The target is a GSKIP domain-containing protein from Bacteroidota, possibly just one domain of it.

Target sequence: MRVVKEIPHFRFKITVFSWNNKYIIKIEDAHLEQSFKIDSTEVAGLDELEAMLTEDFLLSVLKRFSEMGKDFADSYRNRYANLNKS

Starting minibinder: NSRGRRRLQYLRQRRRNLRKMAERGGVDSDRLIEASIDWVGDQVDDFKDAMEDPEDVSEDDLEDMFDSAMDEIRSVEAQIRKLAERRRRNQ

In silico complex, binder last:
């Protein structure tokens, strides 16, 4: 897996990888990440890939991170209660 | 309890300060900033709800929730500063 670009953003860490005939966009927020794969033949180049990172798309990414973070924190908080269930 | 109520008021004040910070930086209408501040509000509401249900929530859990809300507040402050700085540079 090879890093082909790091896209600067004020809210997320965004990295594009190339691997196995795919581009992989990894978007990170704190301890969470989302990865999106697209076949390298489906885009003409990195400019088209970056054009997919719209404000609307990134708002959806933020919504998913918010849900992921809440669910993970709830799971962590309940870990001892869940261990004691039998 | 009085400790939980003081923490709640502090979180609410910090969230209001985020909005003021965004306004002073000219980034208050940015949709990602708005959504980030709303998410802080959701975490503050979760803390309030947990504080009001003492049978199911331990003091350690309340402390963890408070710390998590504070971490998110500090993260959003940094985001506001970064975006405001970029907009000043692009003028």

All structures and outcomes here come from computation, and none has been measured by experiment.

## Variant 1: Q79S

Q79, in the binder's third helix, hydrogen-bonds to and packs against R11 in a target loop. With serine there, the variant scores below the starting design. The calculation finds no reliable pose for it. Serine is polar too, but probably too short to reach R11 as glutamine does.

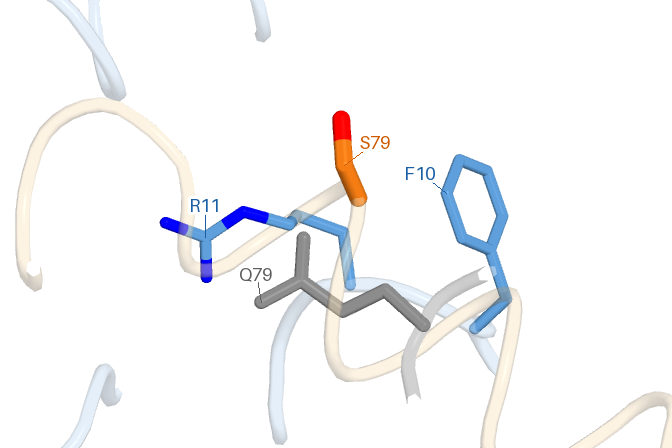
Q79S laid onto the earlier pose near target F10 and R11, with the old side chain gray, the new one orange and target residues blue. The close-ups each come from a single predicted structure, whose polar contacts are dashed; the discussion ignores those that don't recur across predictions.

## Variant 2: L32D and A35Q

Both swaps are in the binder's second helix, where L32 sits against target F10, L58, L59 and L62, and A35 only grazes L59 and L62. The pair is disfavored relative to the start, and its placement on the target is uncertain. Burying a charge among hydrophobic side chains is a likely cost, though glutamine may also crowd the site.

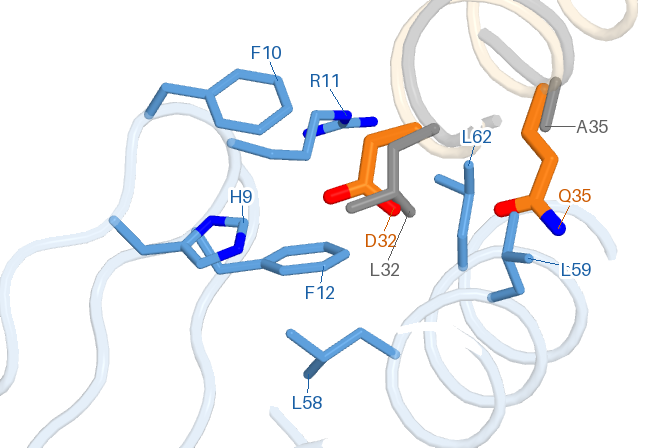
L32D and A35Q laid onto the earlier pose, with target H9, F10, R11, F12, L58, L59 and L62.

## Variant 3: W39I

W39, further along the second helix, rests on target S66. The isoleucine variant scores far above the start and becomes the best design so far.

I39 keeps S66 and adds target L62. Elsewhere, binder E72 gains a salt bridge with target R11, and binder Q79 and K82 now pack against F10. A compact hydrophobic side chain may fit this helical surface better than the broad indole ring, letting the rest of the binder settle closer to the loop.

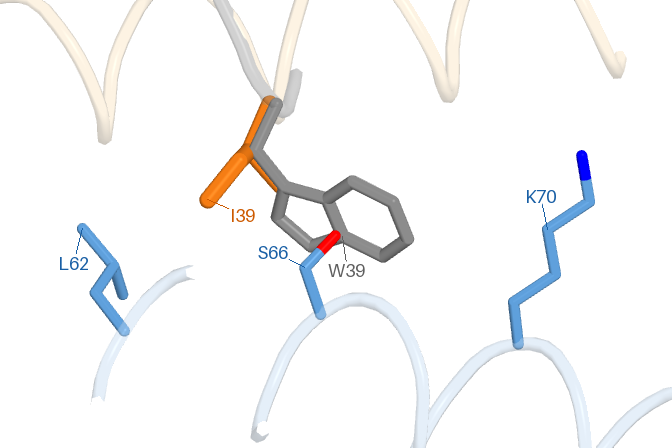
W39I with target L62, S66 and K70.

## Variant 4: D61A

Binder D61, in the third helix, lies against target R77. Changing it to alanine leaves the score about level, and the swap is not kept. A61 still touches R77, which suggests that this contact depends little on the aspartate's charge.

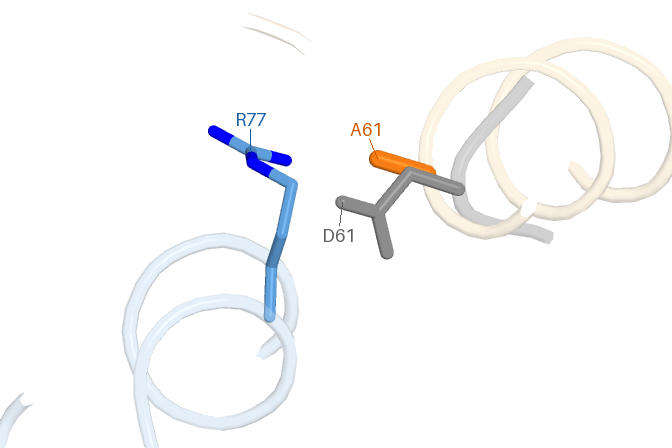
D61A with target R77.

## Variant 5: A35G and L83F

Binder A35 brushes target L59 and L62, while L83 in the third helix contacts F10. The calculation strongly disfavors the double swap and yields no dependable pose. Glycine can destabilize a helix and phenylalanine needs more room than leucine, but this variant cannot separate the two effects.

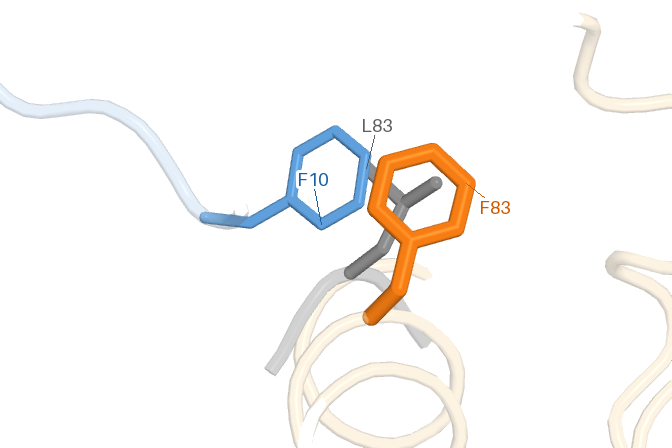
L83F with target F10.

## Variant 6: L32I

Binder L32 nestles among target F10, L58, L59 and L62. Isoleucine here scores above the best design so far and is carried forward with W39I.

I32 retains F10, L58 and L59 and trades L62 for R11. It is equally hydrophobic but branches closer to the backbone, a shape that may better suit the junction of the target's loop and helix. L62 remains covered by binder I39.

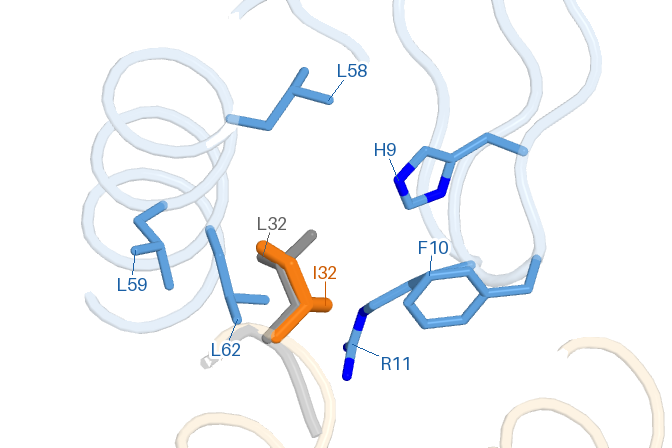
L32I with target H9, F10, R11, L58, L59 and L62.

## Variant 7: L83F

Binder L83, which leans on target F10, now becomes phenylalanine with no other swap. The result falls below the best design so far. F83 still contacts F10, so the contacts do not explain the drop; the rigid ring may simply fit less well. The larger loss in variant 5 hints that A35G also hurt, although that variant had a different parent.

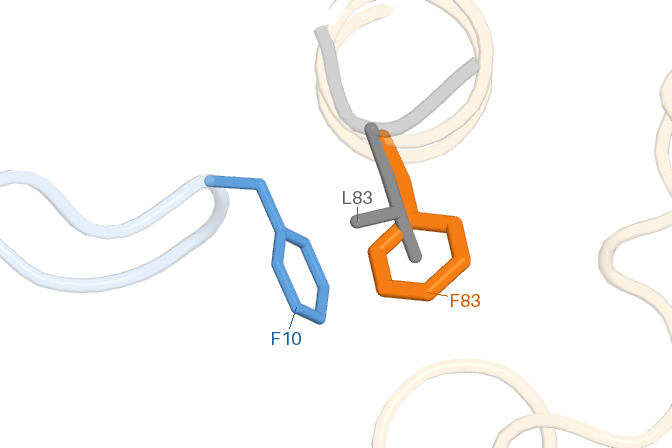
L83F with target F10.

## Variant 8: Q79Y

In the best design so far, binder Q79 packs against both target F10 and R11. Tyrosine at this position scores far lower, and the binder cannot be placed with confidence. With serine also disfavored earlier, the site seems to suit a flexible side chain of middle length, and a ring may be too bulky.

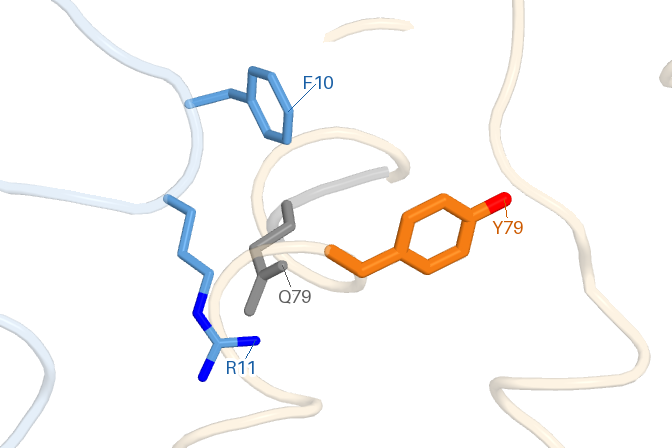
Q79Y laid onto the earlier pose, with target F10 and R11.

## Variant 9: I32N

Binder I32 touches target F10, R11, L58 and L59. Asparagine in its place is strongly disfavored, and no trustworthy pose emerges. An amide would probably give up contact with water without finding good partners in this largely hydrophobic patch. Because the swap is made alone, it also supports the idea that L32D contributed to the loss in variant 2.

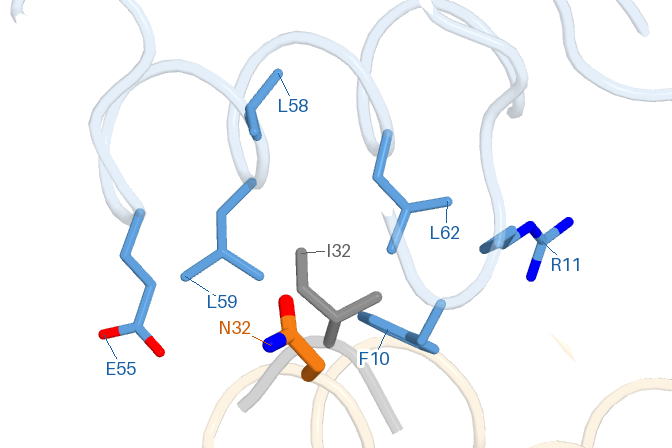
I32N with target F10, R11, E55, L58, L59 and L62.

## Variant 10: I33Y

The neighboring binder residue, I33, also sits against target F10. Swapping it for tyrosine puts the variant far below the best design so far. Y33 makes no consistent contact with the target. The larger side chain probably cannot occupy the space beside F10, so a hydrophobic contact is lost with nothing to replace it.

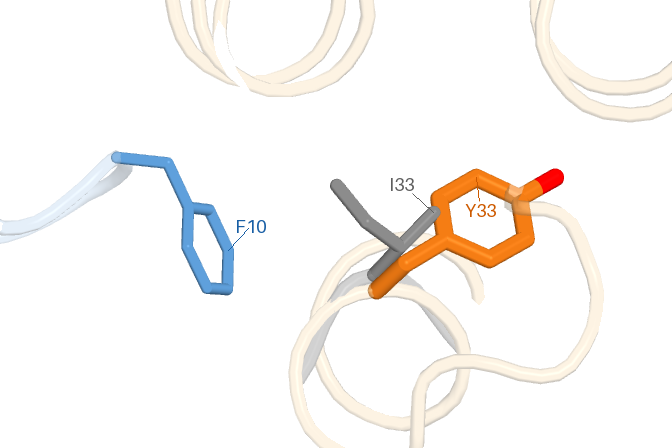
I33Y with target F10.

## Variant 11: R31V

R31, early in the binder's second helix, forms salt bridges with target E55 and D56 and packs against E55 and L59. The valine variant scores much lower, with its pose left unresolved. Valine has neither the charge to pair with the two acids nor arginine's reach, which likely accounts for the loss.

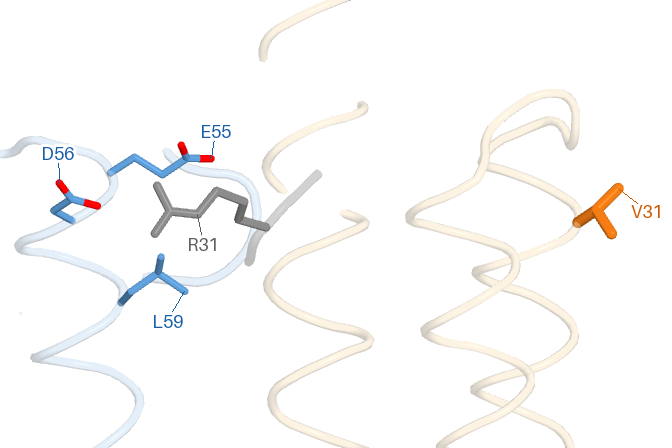
R31V laid onto the earlier pose, with target E55, D56 and L59.

## Variant 12: V76W

V76, in the binder's third helix, has no persistent contact with the target. The calculation disfavors tryptophan here by a wide margin.

W76 does reach target F10, R11 and L62. Binder D61 also gains a salt bridge with R77, and binder S75 a hydrogen bond to R11, but the hydrogen bond from binder S36 to R11 disappears. The indole may wedge into an already well-fitted region and shift its neighbors. Added contacts do not guarantee a better predicted interface.

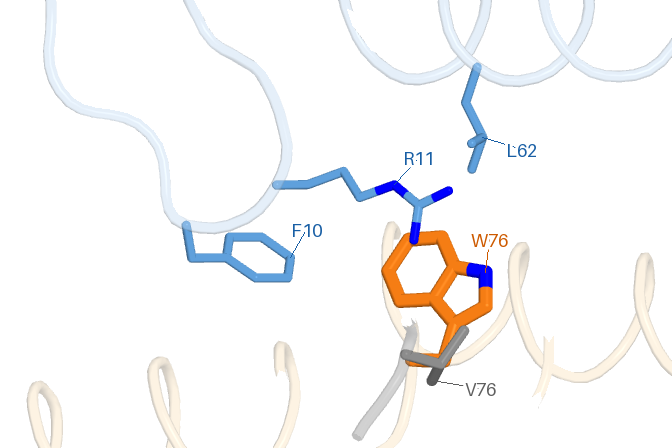
V76W with target F10, R11 and L62.

## Variant 13: D64G and L83I

In the binder's third helix, D64 just skims target Y76 and L83 meets F10. Together the swaps score below the best design so far. G64 has no lasting target contact, while I83 stays on F10. Glycine may loosen the helix, or isoleucine may fit less well than leucine; neither can be singled out.

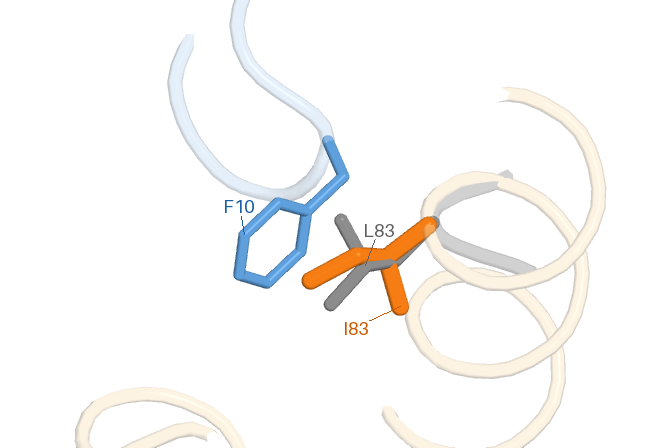
L83I with target F10.

## Variant 14: D30N and K82R

D30, in the binder loop before the second helix, lies close to the like-charged target E55. Binder K82, in the third helix, packs against F10. The calculation favors this pair, which joins W39I and L32I in the best design so far.

N30 removes the negative charge near E55 and now touches F10. R82 keeps its F10 packing and adds a hydrogen bond to that residue's backbone. Both relief of repulsion and the new bond could help, and their shares are unknown.

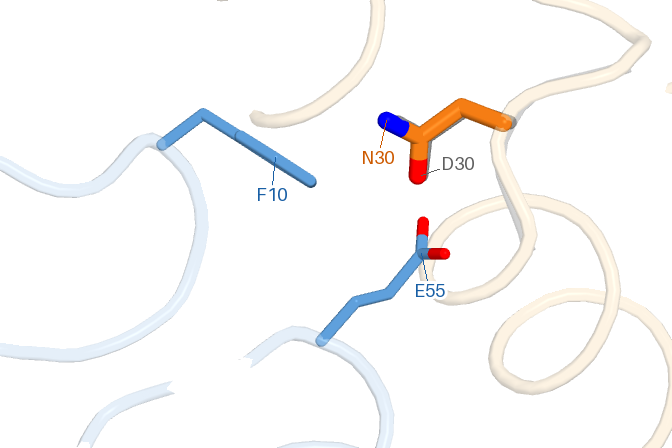
D30N with target F10 and E55.

## Variant 15: R31N and D64S

Binder R31 pairs with target E55 and D56 and lies along L59, while binder D64 has only a glancing contact with Y76. This variant scores below the best design so far.

N31 still packs against E55 and L59 and hydrogen-bonds to E55, including through the backbone, but both salt bridges are gone. S64 makes no steady contact. Losing the positive charge is the likelier cause, in line with R31V, though D64S may contribute.

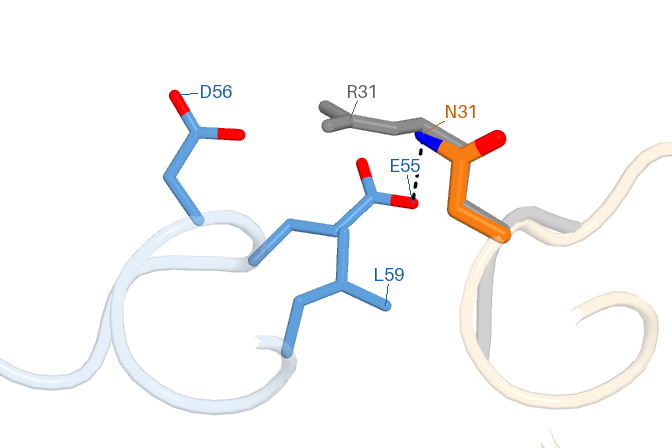
R31N with target E55, D56 and L59.

## Variant 16: D61A

Binder D61 still rests against target R77, and alanine is now tried on the updated design. The score is essentially unchanged, so aspartate stays. A61 keeps the R77 contact, again suggesting that the charge matters little here.

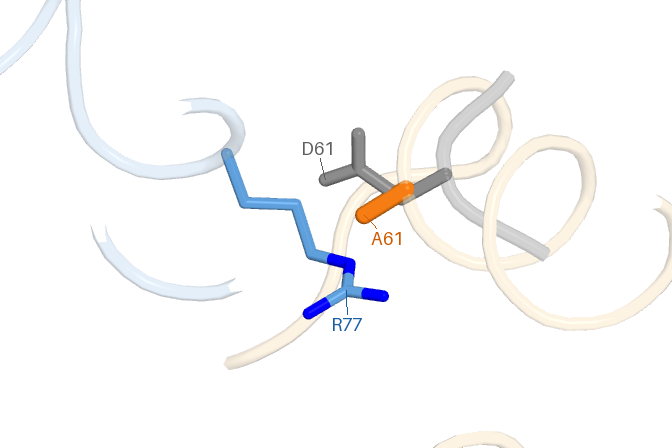
D61A with target R77.

## The final design and what the predictions favor

The best design overall is variant 14, carrying D30N, L32I, W39I and K82R. It scores far above the start, and its interface is predicted with confidence.

Final sequence: NSRGRRRLQYLRQRRRNLRKMAERGGVDSNRIIEASIDIVGDQVDDFKDAMEDPEDVSEDDLEDMFDSAMDEIRSVEAQIRRLAERRRRNQ

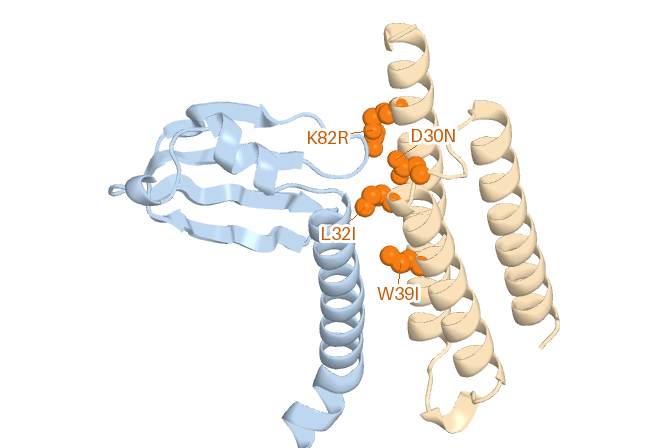
The whole final complex, with the target pale blue, the binder pale orange and side chains that differ from the start as orange spheres.

The predictions favor a binder that closely surrounds the target's F10 and R11 loop. Binder N30, I32, I33, Q79, R82 and L83 all pack against F10, while S36 hydrogen-bonds to R11 and E72 forms a salt bridge with it. Position 79 does better with glutamine than serine or tyrosine, and 83 with leucine than phenylalanine. On the adjoining target helix, L58, L59 and L62 are best served by compact hydrophobic side chains, with isoleucine preferred at binder positions 32 and 39.

Around that core, the calculation favors arginine at binder position 31, facing target E55 and D56. Neutral asparagine at 30 and arginine at 82 are favored as a pair. Binder D46 keeps a salt bridge with target K70, although its importance is untested, and position 61 accepts aspartate or alanine.

The swaps to avoid, by these predictions, are polar residues at 32, loss of the arginine at 31, and aromatic rings at 33, 76, 79 or 83. Glycine in the helices appears only in disfavored double swaps, so the case against it is weaker.